Target sequence, the nitrogenase-stabilizing/protective protein NifW of Bradyrhizobium diazoefficiens: MISSSPATGILDRLGKASSAEEFFSLLGVEYDPKIVNVARLHILKRMGQYLAQEKFAGAAEPEIRTRCKAMLERAYGDFVASSPIDERVFKVLKDAVSDSKKAAAFVPLSELK

Starting antibody Fv: VH: QITLKESGPTLVKPTQTLTLTCTFSGFSLSKSGFEASWIRQPPGKALEWLASITPLGSTSNNPSLKSRLTVTKDTSKNQVVLTMTNMDPVDTATYYCARLTGGATGHKPFNVWGQGTLVTVSS VL: DIQMTQSPSSLSTSVGDRVTITCRASQGINDDLAWYQQKPGKAPKLLIYAADNLQSGVASRFSGSGSGTDFTFTISSLQPEDVATYFCQQSLSLRWTFGQGTKLEIK

Structure prediction before any mutation:
């Protein structure tokens, strides 16, 4: 478990996370473990892209947490189907694996700050 | 198959609060794998994103309008509701609700739109 | 905010002609770019996503290309039903922004 002092902010804790599941836990986002198990690299890559676009200077901790939660939900939402989830989730995950093979290696969240 | 329909007042006086409802058909918000958004278009002008609500209920608002906007979701009625306070004539626009889908690479196009409702703000 | 600038603002051309519209982002947006068609009095319709992917059900005469900051939308052979305004949209930032639009007319 990462050490958290009362003064440690959510961005610092996310930067020290050792797994995709820890992001979901830290931000209080529910997820289907089957989806995260297959799509974790894509979810983390997209989360990192969102974080790179955000300016948090001057924002209060509750606002930062809320925005990070929305980022994770949006990244995860790419893989949640609106109908028979197996077929749509499978297609989305298959495309994500193909893109991951083409793209550079996973970029840790800490490298995007 | 999936359709969205905006409903609410078409004429609002300055300072009043606008409430618009987007009703989904052919899809259940309780099983939603997509994000719902409100987008407006003043006559003859560009589209402007207003606010979104994720499948899990988190919201994000356009910072230039943040304090004026509230988005809520009622999954039992299959509805997403926009509330916009302190309306002004410059807020006259066609208001759309739209469904956002990301695809495998995380792209977020609006692939299903409602027909839109023109809201006129005048005394 | 990421500003999206379209060019030209309007275009008048003939049926059968090739149409090219450009969109420039104020900063790099990778391939997170979509193109929409909007006919008068109607909602926008998604044509192209991820810069160059044709949306299901969209005619093959429509295409997109580009990455980074410079993007191009093309109609290979203009048809009468293509009279509309066309918009680009970036989706890399959480604050989505749209281009001002290009009004396409037939001579």
């Amino acid at each position: 478990m990462i050490s958290s002092s009362p003064a440690t902010g959510i961005l610092d804790r996310l930067g020290k996370a050792s797994s995709a599941e820890e992001f979901f836990s830290l931000l209080g986002v529910e997820y289907d473990p089957k989806i995260v198990n297959v799509a974790r690299l894509h979810i983390l890559k997209r989360m990192g892209q969102y974080l790179a676009q955000e300016k948090f200077a001057g924002a209060a901790e509750p606002e930062i947490r809320t925005r990070c939660k929305a980022m994770l939900e949006r990244a995860y939402g790419d893989f949640v189907a609106s109908s028979p989830i197996d077929e749509r989730v499978f297609k989305v995950l298959k495309d994500a694996v193909s893109d991951s093979k083409k793209a550079a290696a996973f970029v840790p969240l800490s490298e995007l700050k | 198959q999936i359709t969205l329909k905006e409903s609410g007042p078409t004429l609002v006086k300055p300072t009043q609060t606008l409430t618009l409802t987007c009703t989904f058909s052919g899809f259940s918000l309780s099983k939603s794998g997509f994000e719902a958004s409100w987008i407006r278009q003043p006559p003859g002008k560009a589209l402007e994103w207003l606010a979104s609500i994720t499948p899990l209920g988190s919201t994000s608002n356009n910072p230039s309008l943040k304090s004026r906007l509230t988005v809520t979701k009622d999954t039992s009625k299959n509805q997403v509701v926009l509330t916009m306070t302190n309306m002004d004539p410059v807020d006259t626009a066609t208001y759309y609700c739209a469904r956002l889908t990301g695809g495998a690479t995380g792209h977020k196009p609006f692939n299903v739109w409602g027909q839109g409702t023109l809201v006129t703000v005048s005394s | 905010d990421i500003q999206m600038t379209q060019s030209p603002s309007s275009l008048s051309t003939s049926v059968g002609d090739r149409v090219t519209i450009t969109c420039r982002a104020s900063q790099g947006i990778n391939d997170d770019l979509a193109w929409y068609q909007q006919k008068p009095g109607k909602a926008p319709k998604l044509l192209i996503y991820a810069a160059d992917n044709l949306q299901s059900g969209v005619a093959s005469r429509f295409s997109g290309s580009g990455s980074g900051t410079d993007f191009t939308f093309t109609i290979s052979s203009l048809q009468p039903e293509d009279v509309a305004t066309y918009f680009c949209q970036q989706s890399l930032s959480l604050r989505w922004t749209f281009g001002q639009g290009t009004k396409l007319e037939i001579k």

The site examined was a largely helical surface of NifW that mixed charged residues (Arg46, Glu54, Glu73, Arg74, Asp78) with aromatic and aliphatic ones (Tyr50, Met71, Phe79, Val80). Binder residues are marked heavy or light, and all others belong to NifW. Numbering is sequential along each chain. All structures and binding effects were computed and await experimental confirmation. Each design was made from the incumbent, the best design so far.

## Design 1

Heavy G33L and heavy A104I enlarged residues in CDR-H1 and CDR-H3 of the starting Fv, which had no reliable pose from which to assign contacts. The variant was predicted to underperform the incumbent. It too lacked a dependable pose, leaving the loss unexplained.

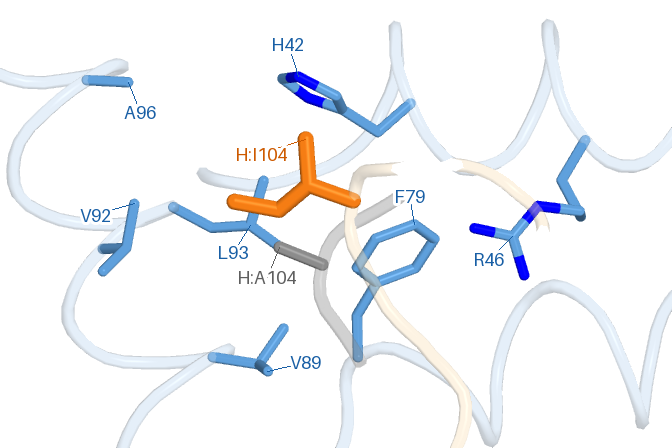
Heavy A104I (old side chain gray, new orange) with target His42, Phe79 and Val89 (blue). Only one of the repeated predictions is pictured each time, with dashes for its possible hydrogen bonds; only those that persist from model to model count as bonds in the text.

## Design 2

Heavy G103S and heavy G106S replaced two CDR-H3 glycines of unknown contacts. The variant was modelled as an about equally effective binder. Its placement remained uncertain, and the substitutions were not kept.

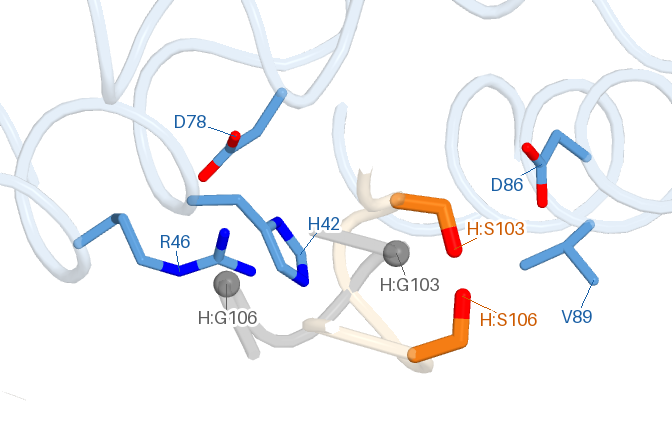
Heavy G103S and heavy G106S with Arg46, Asp78 and Asp86.

## Design 3

Heavy L56R in CDR-H2 was paired with heavy K108H in CDR-H3, again without known contacts. Predicted affinity decreased relative to the incumbent. No trustworthy pose emerged to suggest why.

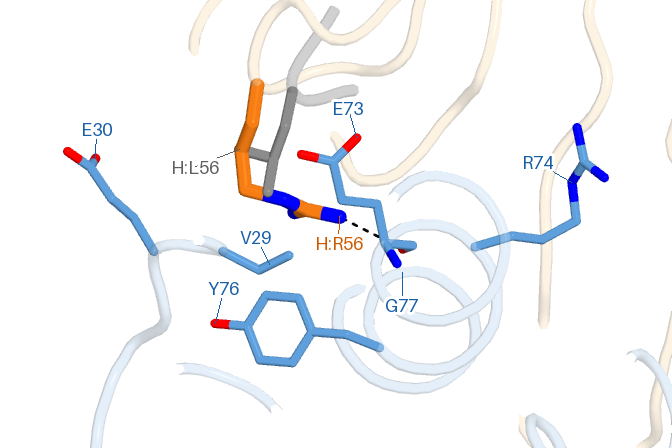
Heavy L56R with Glu30, Glu73 and Tyr76.

## Design 4

Heavy G33A, heavy G106S and heavy H107G redistributed glycines in CDR-H1 and CDR-H3, whose contacts were undefined. According to the model, they likely diminished binding. The interface was still unresolved, and the starting Fv remained the incumbent.

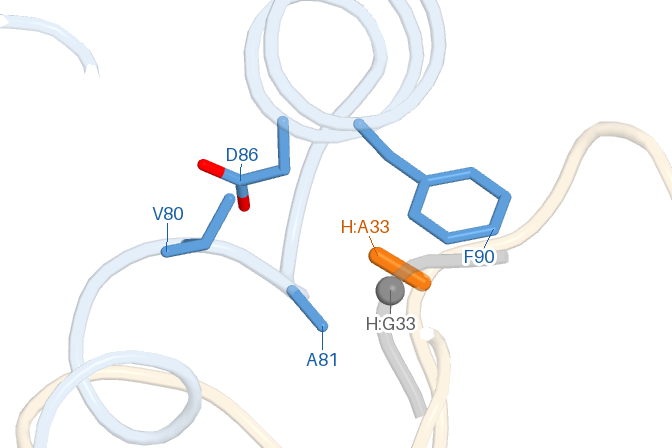
Heavy G33A with Val80, Ala81 and Phe90.

## Design 5

Heavy K108H and light R95Y replaced basic residues of unknown contacts in CDR-H3 and CDR-L3. This binder was predicted to outperform the incumbent and replaced it. A defined pose appeared, with heavy His108 hydrogen-bonding to Tyr50 and Asp78 and resting against Arg74, while light Tyr95 grazed Arg67. Shedding positive charge near target arginines may have helped, although heavy K108H had not sufficed in design 3.

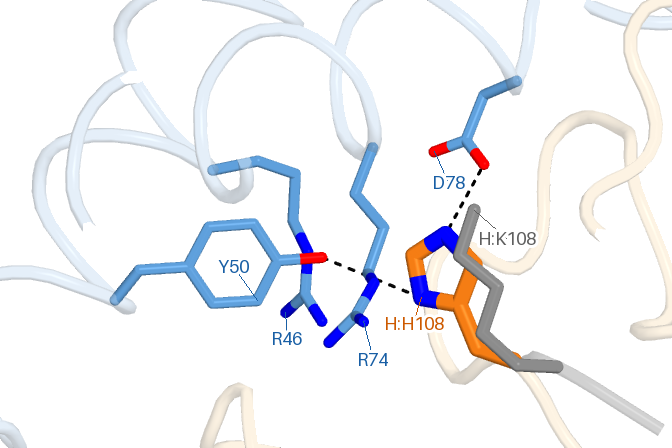
Heavy K108H with Tyr50, Arg74 and Asp78.

## Design 6

Heavy G33I and heavy F34M altered CDR-H1, where the glycine shared a main-chain hydrogen bond with Val80 and the phenylalanine lay against Ala81. The variant was computed to bind about equally well and was not kept. Heavy Ile33 contacted Val80 and Ala81, whereas heavy Met34 only skimmed Ser82, Ser83 and Asp86, so gains and losses perhaps cancelled.

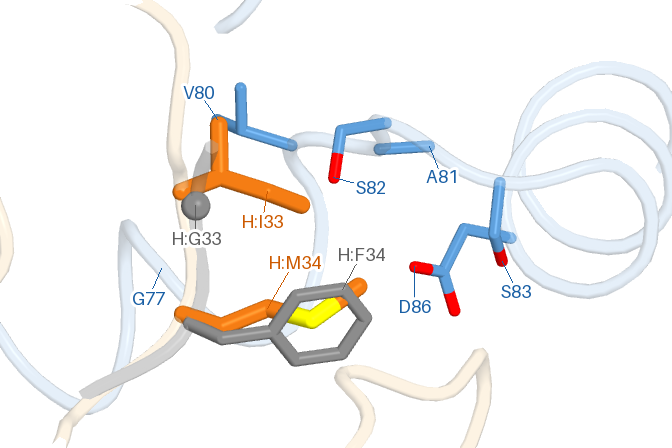
Heavy G33I and heavy F34M with Val80, Ala81 and Ser82.

## Design 7

Heavy S58H replaced a hydrogen-bond partner of Glu73, and light W96E a ring lying against Arg74. Computed affinity fell. The pose became uncertain; possibly an acidic side chain could not replace the tryptophan's packing, or histidine crowded Glu73.

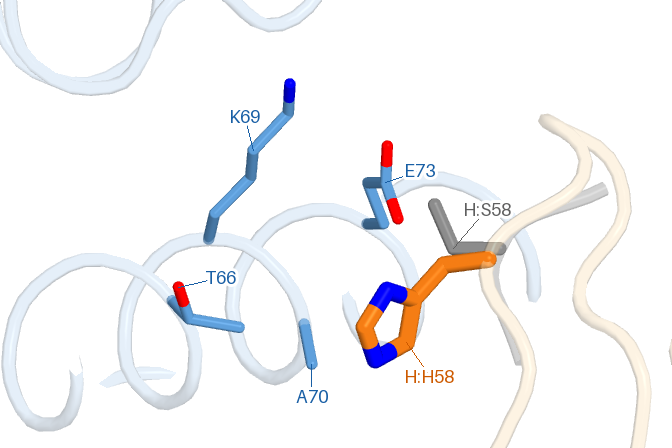
Heavy S58H with Lys69, Ala70 and Glu73.

## Design 8

Heavy G106H changed a glycine whose backbone bonded to Arg46, and light D52W a CDR-L2 residue without persistent contacts. The model indicated that binding likely diminished. No reliable pose remained, perhaps because a ring hindered the close approach of CDR-H3.

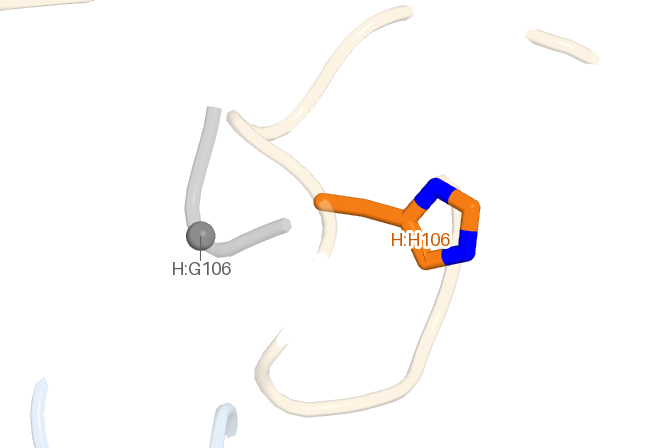
Heavy G106H, with the old binder overlaid on the new pose and no target residue near enough to draw.

## Design 9

Heavy G33A and heavy G106S replaced glycines whose backbones bonded to Val80 and Arg46, respectively; heavy A104E replaced an alanine brushing His42, Arg88 and Val92. The binder was predicted to match the incumbent, which stayed. In a shifted pose, heavy Ala33 met Val80, heavy Glu104 grazed Asp78, and the heavy Ser106 backbone bonded to Arg46 and Asp78. Serine was apparently small enough to fit.

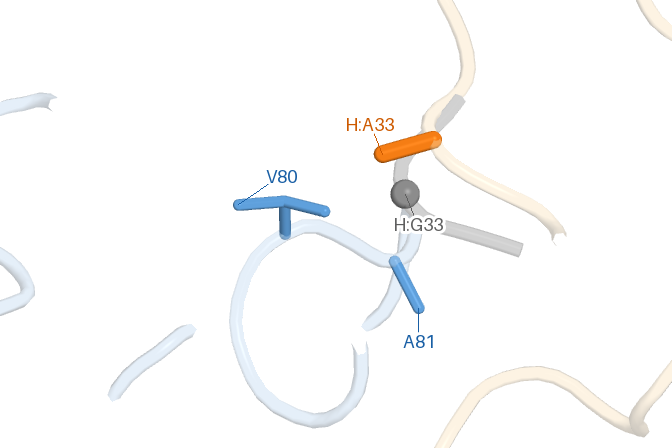
Heavy G33A with Val80 and Ala81, the old binder overlaid on the new pose.

## Design 10

Light S93H and light Y95D altered CDR-L3, where the serine backbone bonded to Arg74 and the tyrosine grazed Arg67. The variant was a weaker predicted binder. It could not be placed reliably; repulsion between the new aspartate and Glu54 or Glu63 was one possible cause.

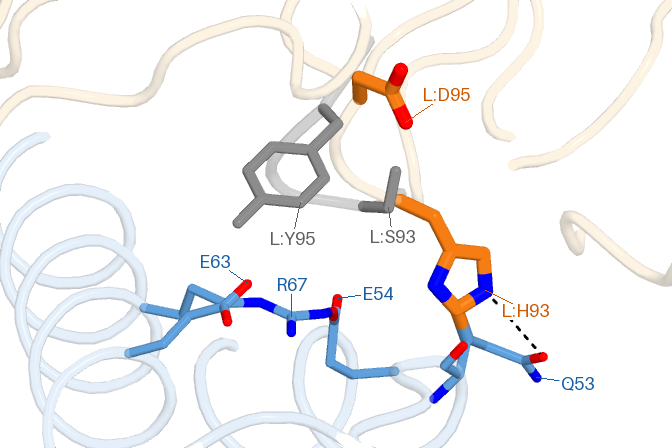
Light S93H and light Y95D with Gln53, Glu54, Glu63 and Arg67.

## Design 11

Heavy G33A changed the glycine bonded to Val80, and light L94M a leucine lying against Arg67, Ala70 and Met71. Predicted affinity increased greatly, and both substitutions were carried forward.

The pose shifted, with heavy Ala33 against Val80. Light Met94 nestled among Tyr50, Ala70, Met71 and Arg74, its backbone bonding to Arg74. Light Ser93 gained contact with Gln53, and light Tyr95 packed against and hydrogen-bonded to Glu54. Because heavy G33A had accompanied no gain earlier, the likelier contributor was methionine, whose flexible, unbranched chain may fit better between the helices.

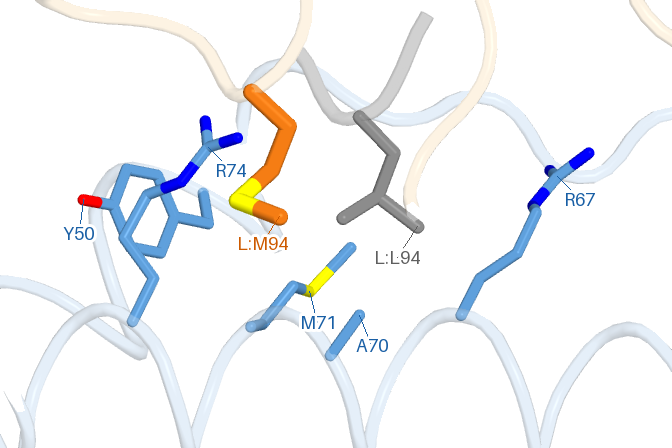
Light L94M with Tyr50, Ala70, Met71 and Arg74.

## Design 12

Heavy G106R, light S56W and light Y95R replaced residues that respectively bonded to Arg46, brushed Lys113 and engaged Glu54. In the model, binding diminished sharply. The pose was no longer defined. Arginine beside Arg46 plausibly caused crowding and repulsion, compounded by loss of the tyrosine.

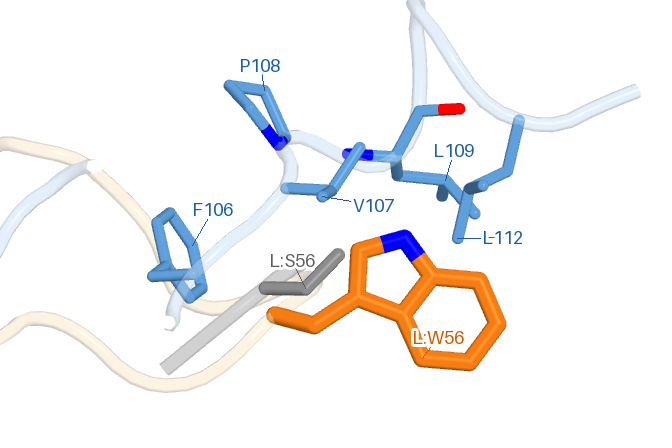
Light S56W with target Phe106, Pro108 and Leu112, the old binder overlaid on the new pose.

## Design 13

Heavy A33G removed the methyl group at the Val80 contact, and light Y49K changed a framework residue with no lasting contact. The binder was predicted to match the incumbent and was not kept. The pose moved, heavy Gly33 grazed Gly77 and Val80, and light Lys49 stayed unengaged. This suggested that alanine had contributed little to design 11.

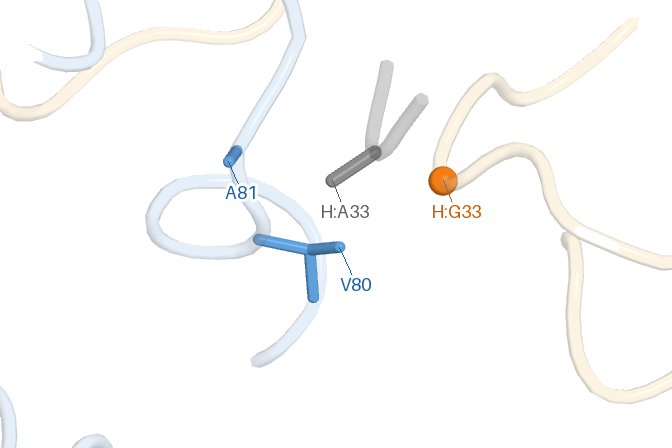
Heavy A33G with Val80 and Ala81.

## Design 14

Light D32E lengthened the CDR-L1 salt-bridge partner of Arg46, and light Y95R replaced the tyrosine on Glu54. The variant was modelled as a weaker binder. The salt bridge survived a shift in pose, but light Arg95 scarcely reached Gln53 and Glu54, and heavy Gly106 lost its bond to Arg46. Complementary charge seemed a poor replacement for the ring's fit.

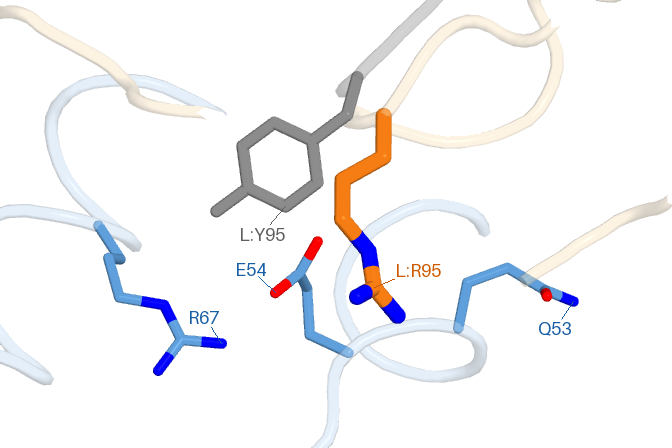
Light Y95R with Gln53, Glu54 and Arg67.

## Design 15

Heavy G103Q replaced a glycine sharing a main-chain hydrogen bond with Asp78, and light Y95H the tyrosine on Glu54. Expected affinity decreased. In the altered pose, heavy Gln103 only skimmed Asp78 and Ser82, while light His95 kept the Glu54 hydrogen bond without the packing. Either loss could have been responsible.

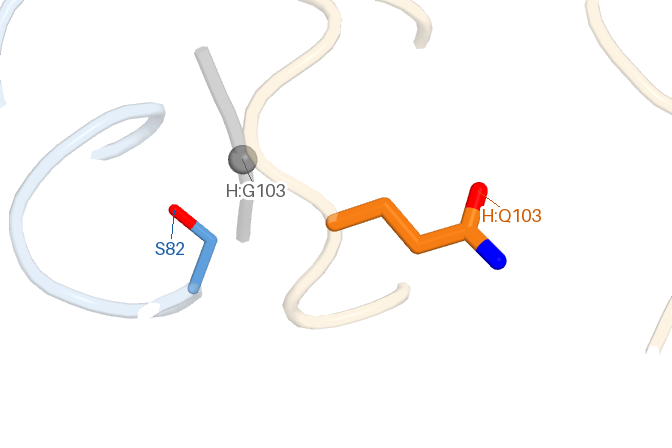
Heavy G103Q with Ser82, the old binder overlaid on the new pose.

## Design 16

Heavy K31H changed an unengaged CDR-H1 residue, and heavy H108K the histidine contacting Arg74 and Asp78. The model suggested, with some doubt, that binding diminished. Heavy Lys108 formed a salt bridge with Asp86 in a shifted pose that lost backbone bonds to Glu73 and Arg46. Histidine may better hold the loop in place.

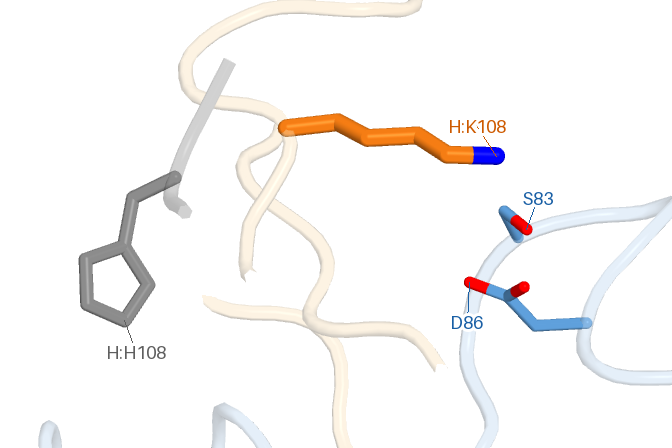
Heavy H108K with Ser83 and Asp86, the old binder overlaid on the new pose.

## Design 17

Heavy L100M changed a CDR-H3 residue without stable contacts, and light L92F a leucine against Gln49 and Gln53. This binder was predicted to outperform the incumbent and succeeded it. As the pose adjusted, light Phe92 kept both contacts and added a backbone hydrogen bond to Gln49, while heavy Met100 remained unengaged. A flat ring may suit the glutamine amides, although neither substitution was tested alone.

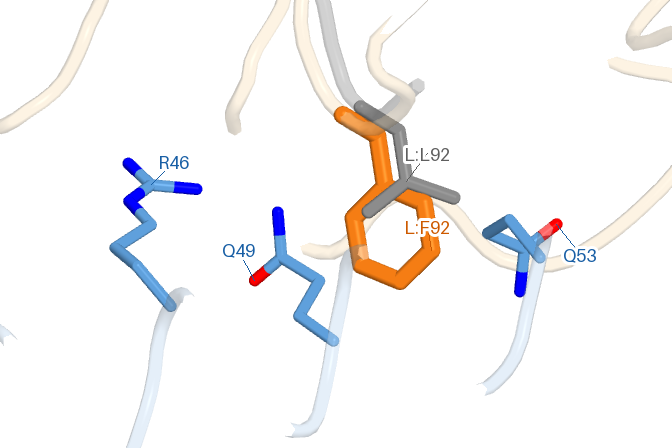
Light L92F with Arg46, Gln49 and Gln53.

## Design 18

Heavy S60T altered a CDR-H2 residue grazing Ala70 and Arg74, while heavy G102K and heavy T105L altered CDR-H3 residues lacking regular contacts. The variant was a slightly stronger predicted binder and became the incumbent. Heavy Leu105 settled against His42, Phe79 and Val89 with a backbone bond to Arg46, and heavy Gly106 gained one to Asp78. Heavy Thr60 and heavy Lys102 made only marginal contacts, so covering this largely nonpolar patch was the likeliest benefit.

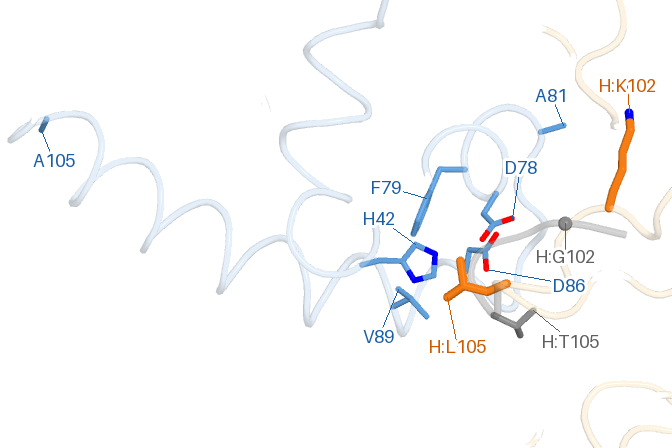
Heavy T105L and heavy G102K with His42, Phe79, Ala81 and Val89.

## Design 19

Heavy A33W enlarged the alanine on Val80, and heavy S52D replaced a CDR-H2 serine brushing Arg74. Computed affinity was maintained, and the incumbent stayed. Heavy Trp33 spread over Tyr76, Gly77 and Val80, and heavy Asp52 formed a salt bridge with Arg74. Losing backbone bonds to Glu73 and Arg46, and the salt bridge between heavy Lys66 and Glu63, may have offset these gains.

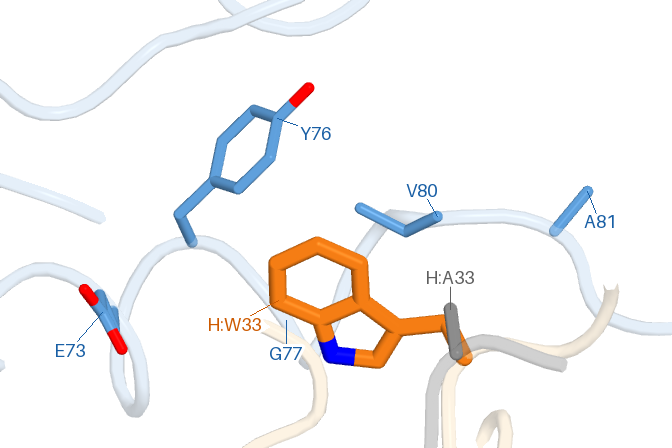
Heavy A33W with Tyr76, Gly77 and Val80, the old binder overlaid on the new pose.

## Final design and target preferences

Design 18 was the best overall and was predicted to bind far better than the starting Fv. It carried heavy G33A, S60T, L100M, G102K, T105L and K108H, and light L92F, L94M and R95Y.

Final sequence: VH: QITLKESGPTLVKPTQTLTLTCTFSGFSLSKSAFEASWIRQPPGKALEWLASITPLGSTTNNPSLKSRLTVTKDTSKNQVVLTMTNMDPVDTATYYCARMTKGALGHHPFNVWGQGTLVTVSS VL: DIQMTQSPSSLSTSVGDRVTITCRASQGINDDLAWYQQKPGKAPKLLIYAADNLQSGVASRFSGSGSGTDFTFTISSLQPEDVATYFCQQSFSMYWTFGQGTKLEIK

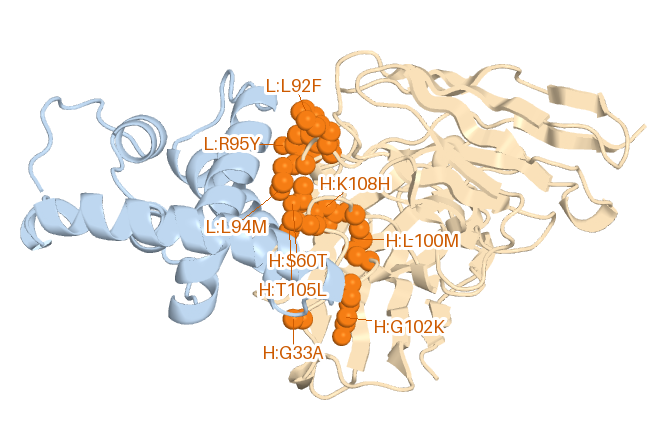
The final complex, with NifW pale blue, the binder pale orange and substituted side chains as orange spheres.

The predictions favored large, uncharged side chains in CDR-L3: light Met94 between Tyr50 and Met71, light Phe92 on Gln49 and Gln53, and light Tyr95 on Glu54. In CDR-H3 they favored heavy His108 at Arg74 and Asp78 and, more modestly, nonpolar heavy Leu105 at Phe79 and Val89. Retained contacts included acidic light Asp32 with Arg46, acidic heavy Glu35 and aromatic light Trp96 with Arg74, and small, polar heavy Thr54 and heavy Ser58 with Glu73. Heavy position 33 appeared to tolerate widely different sizes.

Because substitutions came in groups, individual preferences remained inferences. With that caveat, the predictions favored avoiding side chains larger than serine at heavy positions 103 and 106, replacement of light Tyr95, and added positive charge directly beside Arg46 or Arg74.